Mutating a minibinder against a DUF4440 domain-containing protein

The target was a DUF4440 domain-containing protein from Phyllobacteriaceae.

Target sequence: MRKETMSGFSEFMKIREAAAEAFTRGKTGEVVALSTSQEPASFFGPDGNILRGAAGVRSAYDEGGSQFGAGGDSRFEIVHAAEGGDIAYWAGVQEAVVEIGGRRVAMSLRVTELFRRENGEWKLVHRHADALRTDE

Starting binder sequence: EERTPKREVDARYRVRYIDDDDDDLEELTLNVHAIRYDDGSITITATDADDPDKRYSADPPNPPGGLVRLVDDDGDDVVILFFRGLFRR

Predicted complex (target, then binder):
């Protein structure tokens, strides 16, 4: 009997990245679906706020992405990632474009995301994102 | 219902965007003035660092999701994210 491999998280990360791409194009359903519905959950967004609670975090993704037009894009540049048991993470940079009012805005974000395996599926339980800054 | 200012800050903020006319990546440096109120809401105004007569105001001043749209008198807009540290100095 072949043991379950770590390829499940690697395949999940393709789904996570596709959800980010859809999100930047105003399609929030995929990121909402992969965001946990179980406590605890959190989101430290680029505005410097802390959101706590699975429902509030899912609502924030839906409200945030609903403002975007169809011209966006996103890709992850993974610096490192690992999984162990029912916990996994990635840390790296997200290069994104969002379209607001017909204008495409480019962002580079430093991102760390934590995932928990829930009923055999990986769910996003924590995102920390902020601007990749060139120091003044 | 009137909000009391709790903190005012000035900061430089760089925005990158893709110009629709030529698809070039452009950069805009803003001198940002931000006010945090006692209810946690924020208002933001800005000027172009290279053209002080080009002024932007937020609409609305504290949108859900952490994005703010800044609009000038000509209808040109930029979008900025709130950054941690705007009010930490």
């Amino acid at each position: 009997m072949r043991k379950e491999t770590m390829s499940g998280f690697s395949e999940f990360m393709k789904i996570r990245e596709a959800a980010a791409e859809a999100f930047t194009r105003g399609k929030t359903g995929e990121v909402v679906a992969l965001s946990t519905s179980q406590e605890p959950a959190s989101f430290f967004g680029p505005d410097g706020n802390i959101l706590r609670g699975a429902a509030g975090v899912r609502s924030a993704y839906d409200e945030g992405g609903s403002q975007f037009g169809a011209g966006g894009d996103s890709r992850f540049e993974i610096v490192h990632a690992a999984e162990g048991g029912d916990i996994a993470y990635w840390a790296g940079v997200q290069e994104a474009v969002v379209e607001i009012g017909g204008r495409r805005v480019a962002m580079s974000l430093r991102v760390t995301e934590l995932f928990r395996r829930e009923n055999g599926e990986w769910k996003l339980v924590h995102r920390h994102a902020d601007a990749l800054r060139t120091d003044e | 219902e009137e909000r009391t200012p709790k903190r005012e800050v000035d900061a430089r903020y760089r925005v990158r965007y893709i110009d629709d006319d030529d698809d070039d990546l452009e950069e805009l440096t803003l001198n940002v003035h931000a006010i945090r109120y006692d209810d946690g809401s924020i208002t933001i105004t800005a000027t172009d660092a290279d053209d002080p007569d080009k002024r932007y105001s937020a609409d609305p001043p504290n949108p859900p999701g952490g994005l703010v749209r800044l609009v000038d008198d000509d209808g040109d807009d930029v979008v900025i994210l709130f950054f941690r540290g705007l009010f930490r100095r």

All structures and binding outcomes described here came from a model, and none was measured.

1. G66H replaced a loop glycine in the starting binder, which served as the current lead. The binder had no reliable placement on the target, so Gly66 had no assignable contacts. Relative to the lead, G66H was predicted to weaken the association and was dropped. The placement stayed uncertain, leaving no contacts to explain the loss.

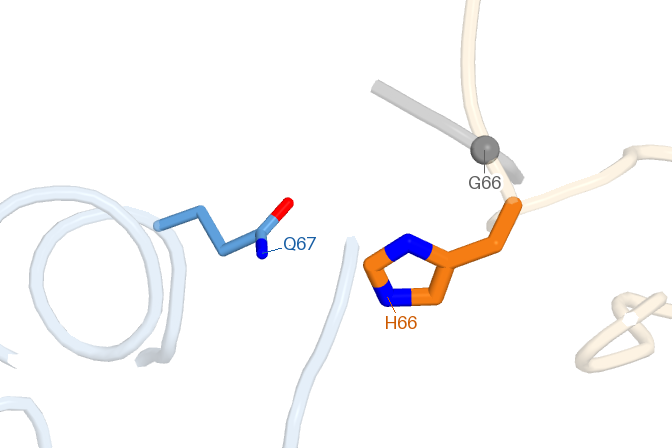
G66H near target Gln67, with the old binder laid onto the new pose, the old side chain in gray, the new in orange and target residues in blue. Throughout, dashed lines are the polar contacts of just the one model drawn; the text goes by what most predictions agree on, which may be fewer bonds.

2. F82I exchanged an aromatic loop residue with no known partners for a branched aliphatic one. The expectation was that binding would be about unchanged, and the mutation was not kept. The complex remained ill defined, although the result suggested that either hydrophobic side chain would serve.

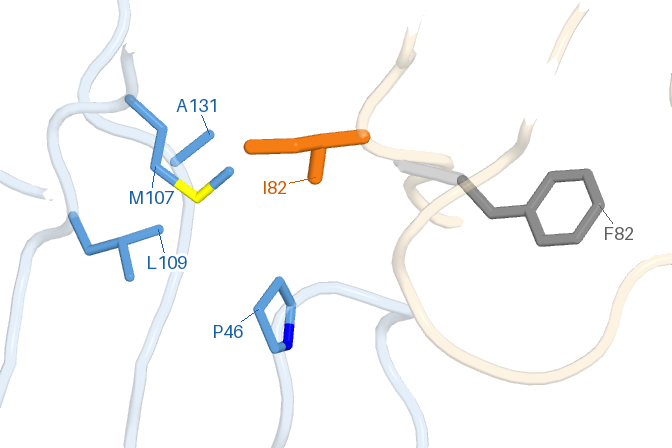
F82I with target Pro46, Met107, Leu109 and Ala131, the old binder laid onto the new pose.

3. G66A added just a methyl group to the same unplaced glycine. Against the current lead, it was predicted to make a poorer binder and was discarded. No dependable interface appeared. Since small and large replacements both fared badly, the loop may have needed the backbone freedom of glycine.

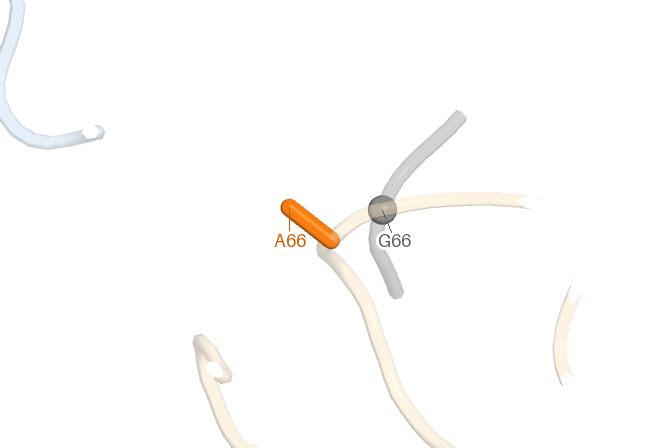
G66A, with the old binder laid onto the new pose and no target residue close enough to draw.

4. I18Q put a polar amide in the binder's first strand, where Ile18 had no established contacts. The modelled association weakened, and isoleucine stayed. The variant could not be placed with confidence either, but the loss of a hydrophobic, strand-favoring residue was a plausible cause.

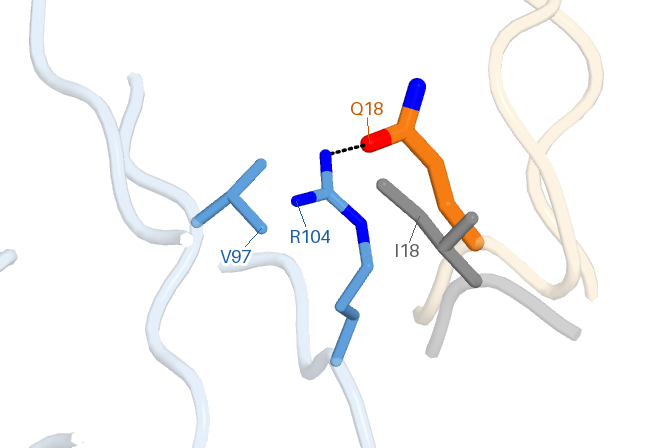
I18Q with target Val97 and Arg104.

5. V79I enlarged a residue of the sixth strand, also without defined partners, by one carbon. Binding was expected to remain about the same, and the lead kept its valine. The variant nevertheless adopted a credible pose, with Ile79 against target Ile100 and Val105. This pointed to a hydrophobic docking site, though isoleucine offered no clear advantage there.

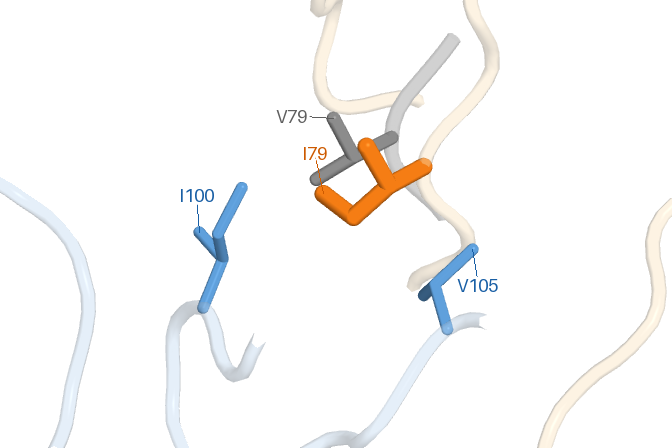
V79I with target Ile100 and Val105.

6. D23E, D76F and L81D lengthened an acid in the second strand and exchanged charged and hydrophobic character at positions in the sixth. None of the old residues had dependable contacts. Together they were predicted to give a poorer binder and were rejected. With the pose unresolved, no single mutation could be blamed.

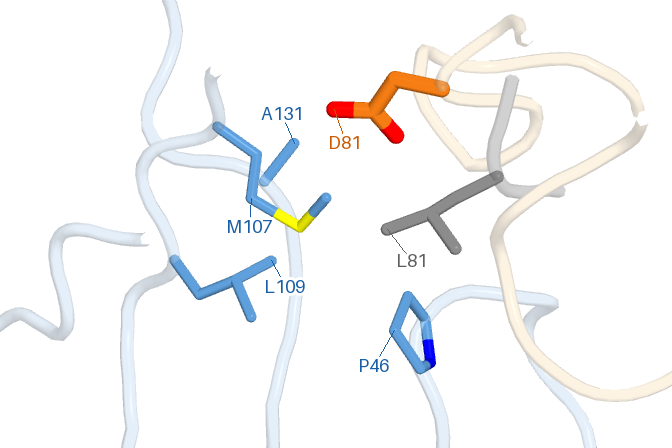
L81D with target Pro46, Met107, Leu109 and Ala131.

7. V15L and I18Q in the first strand were combined with D77Q in the sixth, all at positions without known partners. Relative to the current lead, the computed association weakened, and the set was dropped. No clear interface emerged. I18Q had been unfavorable alone and might have accounted for the loss.

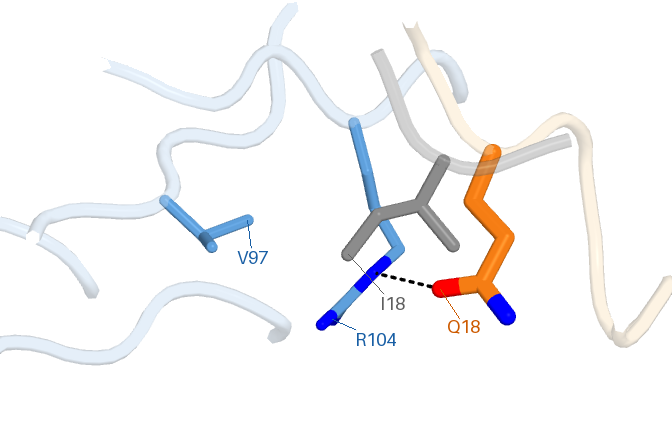
I18Q with target Val97 and Arg104.

8. I18A and L81A trimmed hydrophobic strand residues, while F82Y added a hydroxyl to a loop ring. Their original contacts were undefined. The model anticipated weaker binding, so none was retained. The pose was still uncertain; loss of nonpolar surface was a possible cause, but the effects could not be separated.

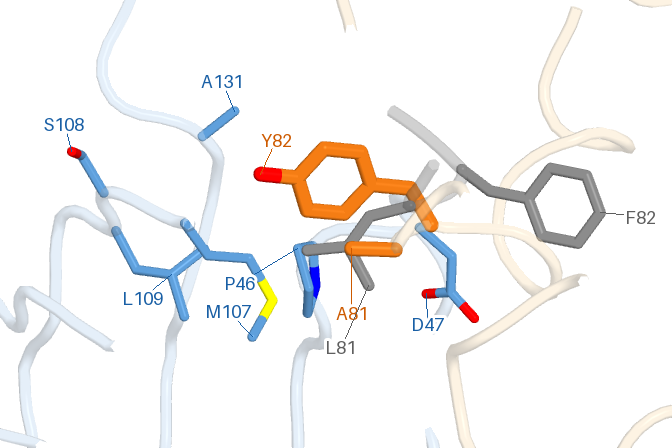
F82Y and L81A with target Pro46, Asp47, Met107, Ser108, Leu109 and Ala131.

9. P64I removed the backbone constraint of a loop proline that had no assigned partner. Against the current lead, it was predicted to leave a poorer binder and was set aside. The variant had no settled position on the target, and contacts offered no explanation.

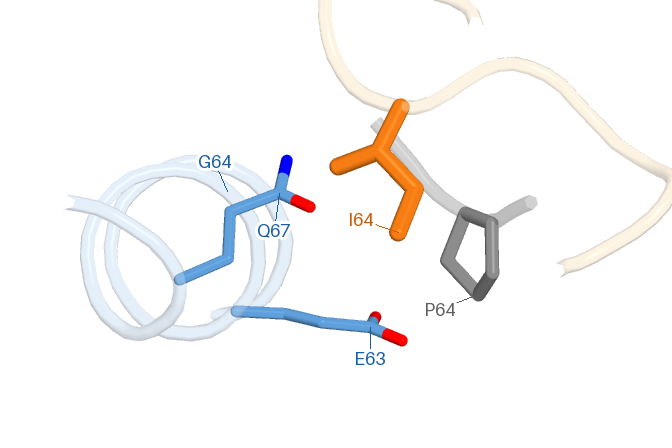
P64I with target Glu63, Gly64 and Gln67.

10. R14Y in the first strand, V78I in the sixth and R84I in the helix altered residues whose contacts were unknown. The predicted association weakened, and the lead stood. Removing the arginines made an already acidic binder more negative, but without a trustworthy pose or separate variants the cause remained open.

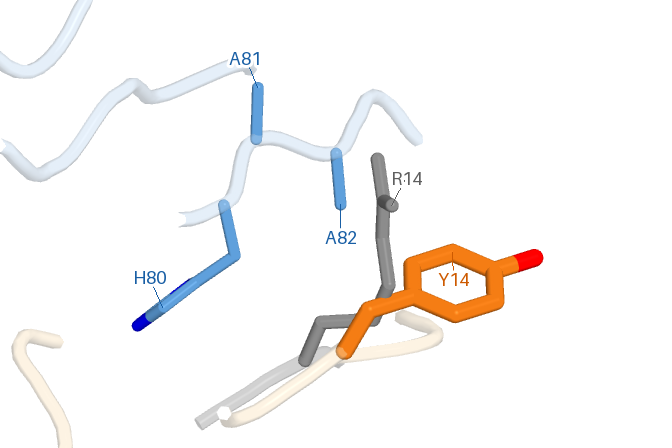
R14Y with target His80, Ala81 and Ala82, the old binder laid onto the new pose.

11. R16I replaced a long, basic side chain in the first strand, again with no established partner. Binding was expected to weaken, and arginine was retained. The variant did not dock convincingly. Arginine's charge or hydrogen bonding may have mattered, since isoleucine supplies neither.

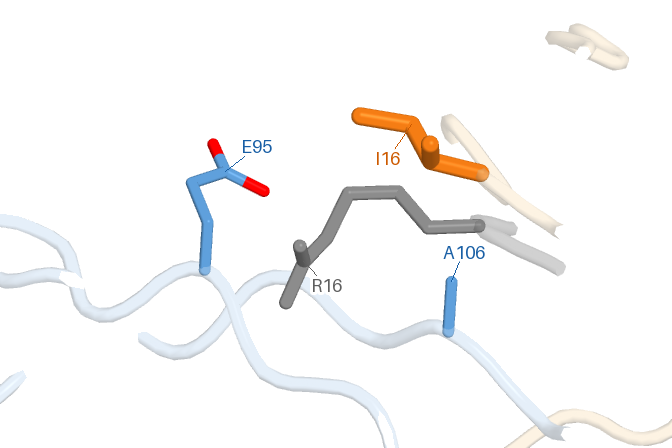
R16I with target Glu95 and Ala106, the old binder laid onto the new pose.

12. L67F introduced an aromatic ring in the fifth strand, where Leu67 had no assignable contacts. It was predicted to make a better binder, and the variant became the current lead. The complex was now well defined, with Phe67 nestled among target Phe68, Val98, Ile100 and Met107. The broad ring probably covered this hydrophobic patch more fully than leucine could.

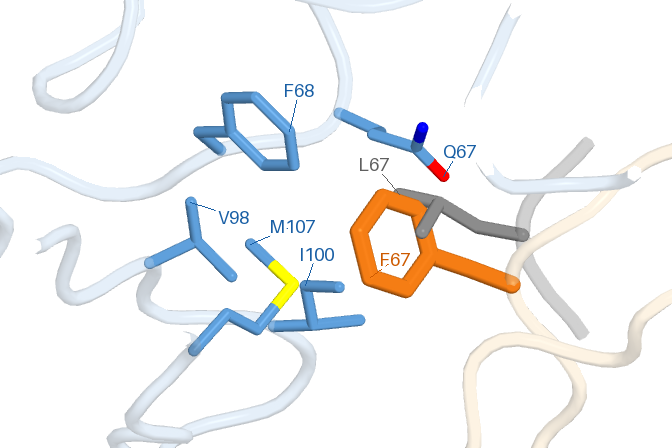
L67F with target Gln67, Phe68, Val98, Ile100 and Met107.

13. D77S shortened and neutralized a residue in the sixth strand. Asp77 had made a salt bridge and a backbone hydrogen bond with target Arg103. Relative to the current lead, the modelled association hardly changed, and the mutation was not adopted. Ser77 kept only the hydrogen bond. Binder Leu81 shifted from target Pro46 to Val105 and Met107, binder Phe82 reached Pro46, and binder Phe67 lost touch with target Val98 and Met107. Either the salt bridge contributed little or the repacking compensated for it.

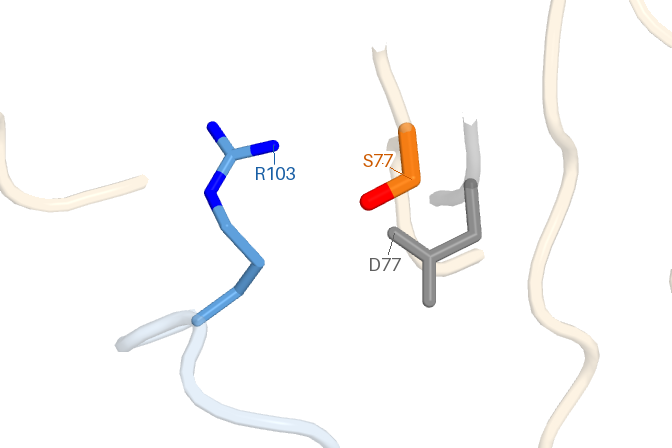
D77S with target Arg103.

14. F83R placed a positive charge in a loop where Phe83 had rested against target Asp47 and Gly48. The expectation was stronger binding, and this variant took over as the lead. Arg83 formed a salt bridge with target Glu136, while binder Pro64 gained packing and a backbone hydrogen bond with target Gln67. A basic side chain likely suited these acidic surroundings better than a phenyl ring.

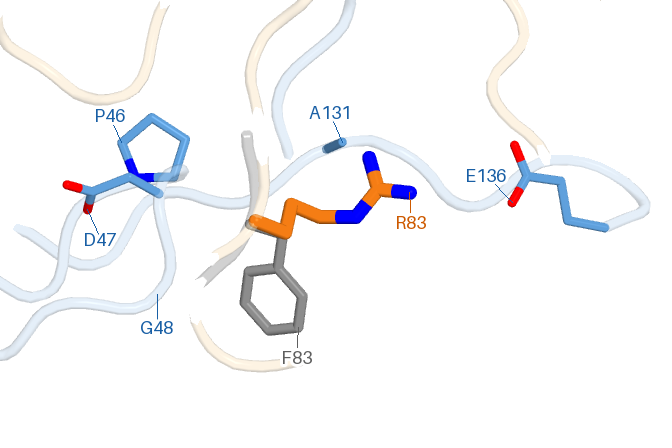
F83R with target Pro46, Asp47, Gly48, Ala131 and Glu136.

15. N62K, P64I and D77S were made together. In the loop, Asn62 had no persistent contact and Pro64 touched and hydrogen-bonded to target Gln67; Asp77 was paired with target Arg103. Against the current lead, the combination was predicted to give a better binder, and all were carried forward. Lys62 found no lasting partner, Ile64 kept the Gln67 interactions and also reached target Glu63, and Ser77 held the backbone hydrogen bond without the salt bridge. The wider reach of Ile64 may have helped, but no mutation could be credited alone. P64I had been unfavorable in the starting binder, so its effect might depend on context.

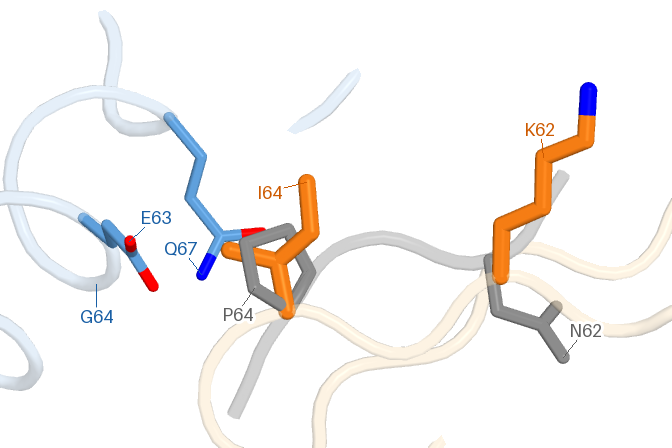
P64I and N62K with target Glu63, Gly64 and Gln67.

16. F82N put a small polar residue in place of a loop ring that only grazed target Asp47. The computed association weakened, and phenylalanine stayed. Asn82 made similarly slight contact, but the backbone hydrogen bond between binder Arg84 and target Asp47 disappeared. Given the earlier tolerance of isoleucine, hydrophobic bulk here may have supported the loop's shape.

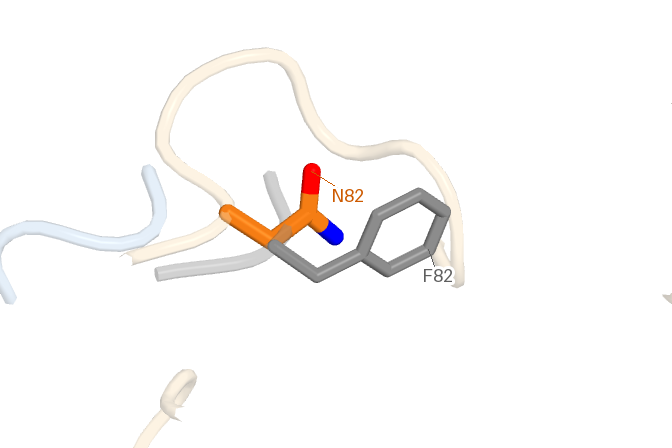
F82N, with no target residue close enough to draw.

17. P63I replaced a loop proline that made no sustained contact with the target. Binding was expected to strengthen, and the variant became the current lead. Ile63 also lacked a steady partner, and the backbone bond from binder Arg84 to target Asp47 was lost, so contacts did not explain the gain. Releasing the proline constraint might have let the loop settle more comfortably.

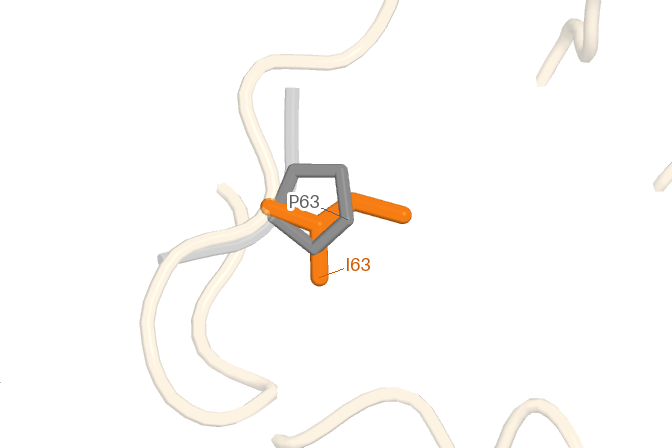
P63I, with no target residue close enough to draw.

18. E2N removed a charge near the binder's amino terminus, where Glu2 had no regular contact with the target. It was predicted to leave the binder essentially unchanged and was not kept. Asn2 likewise stayed unengaged. Binder Asp19 gained a backbone hydrogen bond to target Arg104, and the bond between binder Arg84 and target Asp47 returned, apparently to little effect.

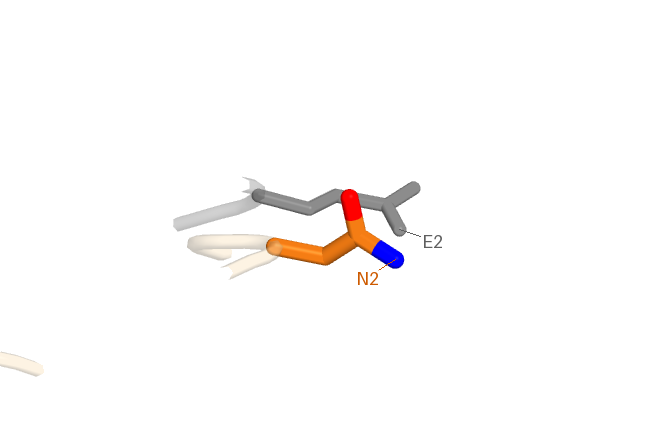
E2N, with no target residue close enough to draw.

The best design was variant 17, carrying N62K, P63I, P64I, L67F, D77S and F83R. It had a confidently modelled interface and was predicted to bind far better than the starting design.

Final binder sequence: EERTPKREVDARYRVRYIDDDDDDLEELTLNVHAIRYDDGSITITATDADDPDKRYSADPPKIIGGFVRLVDDDGDSVVILFRRGLFRR

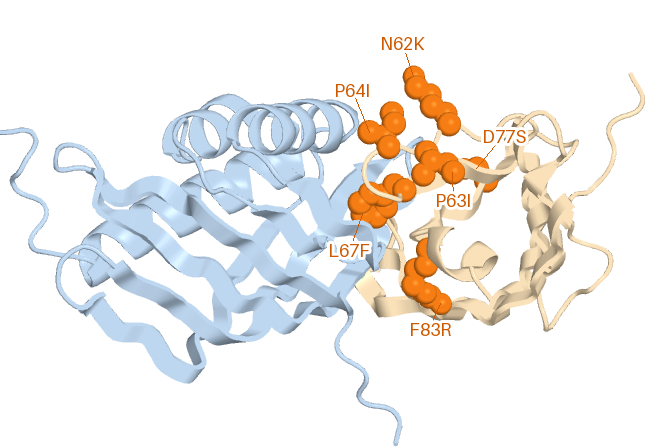
The final complex, with the target in pale blue, the binder in pale orange and side chains that differ from the start as orange spheres.

The predictions favored hydrophobic coverage of the target's strands. An aromatic ring at binder position 67 lay against target Gln67, Phe68, Val98, Ile100 and Met107. Beside it, valine or isoleucine at binder position 79 covered target Ile100 and Val105.

The binder's first strand paired with a target strand through backbone hydrogen bonds, from Arg16 to target Ala106 and from Ile18 to target Arg104. The model preferred arginine at 16, which also hydrogen-bonded to target Ser108, and a hydrophobic residue at 18, which touched target Val97. Binder Tyr17 leaned on target Arg103 and Val105. Acidic binder residues Asp20 and Asp23 formed salt bridges with target Arg104, whereas serine sufficed at binder position 77 for the backbone bond to target Arg103.

At the margins, binder Ile64 met the target helix at Glu63 and Gln67, and binder Leu81 lay against target Pro46 and Asp47. Arginine was favored over phenylalanine at binder position 83, although in the final model it rested against target Asp47 without the Glu136 salt bridge. Isoleucine was favored over proline at binder position 63 despite making no steady contact.

The predictions argued against asparagine at binder position 82 and, in the less certain starting background, against glutamine at 18, isoleucine at 16, and alanine or histidine in place of Gly66.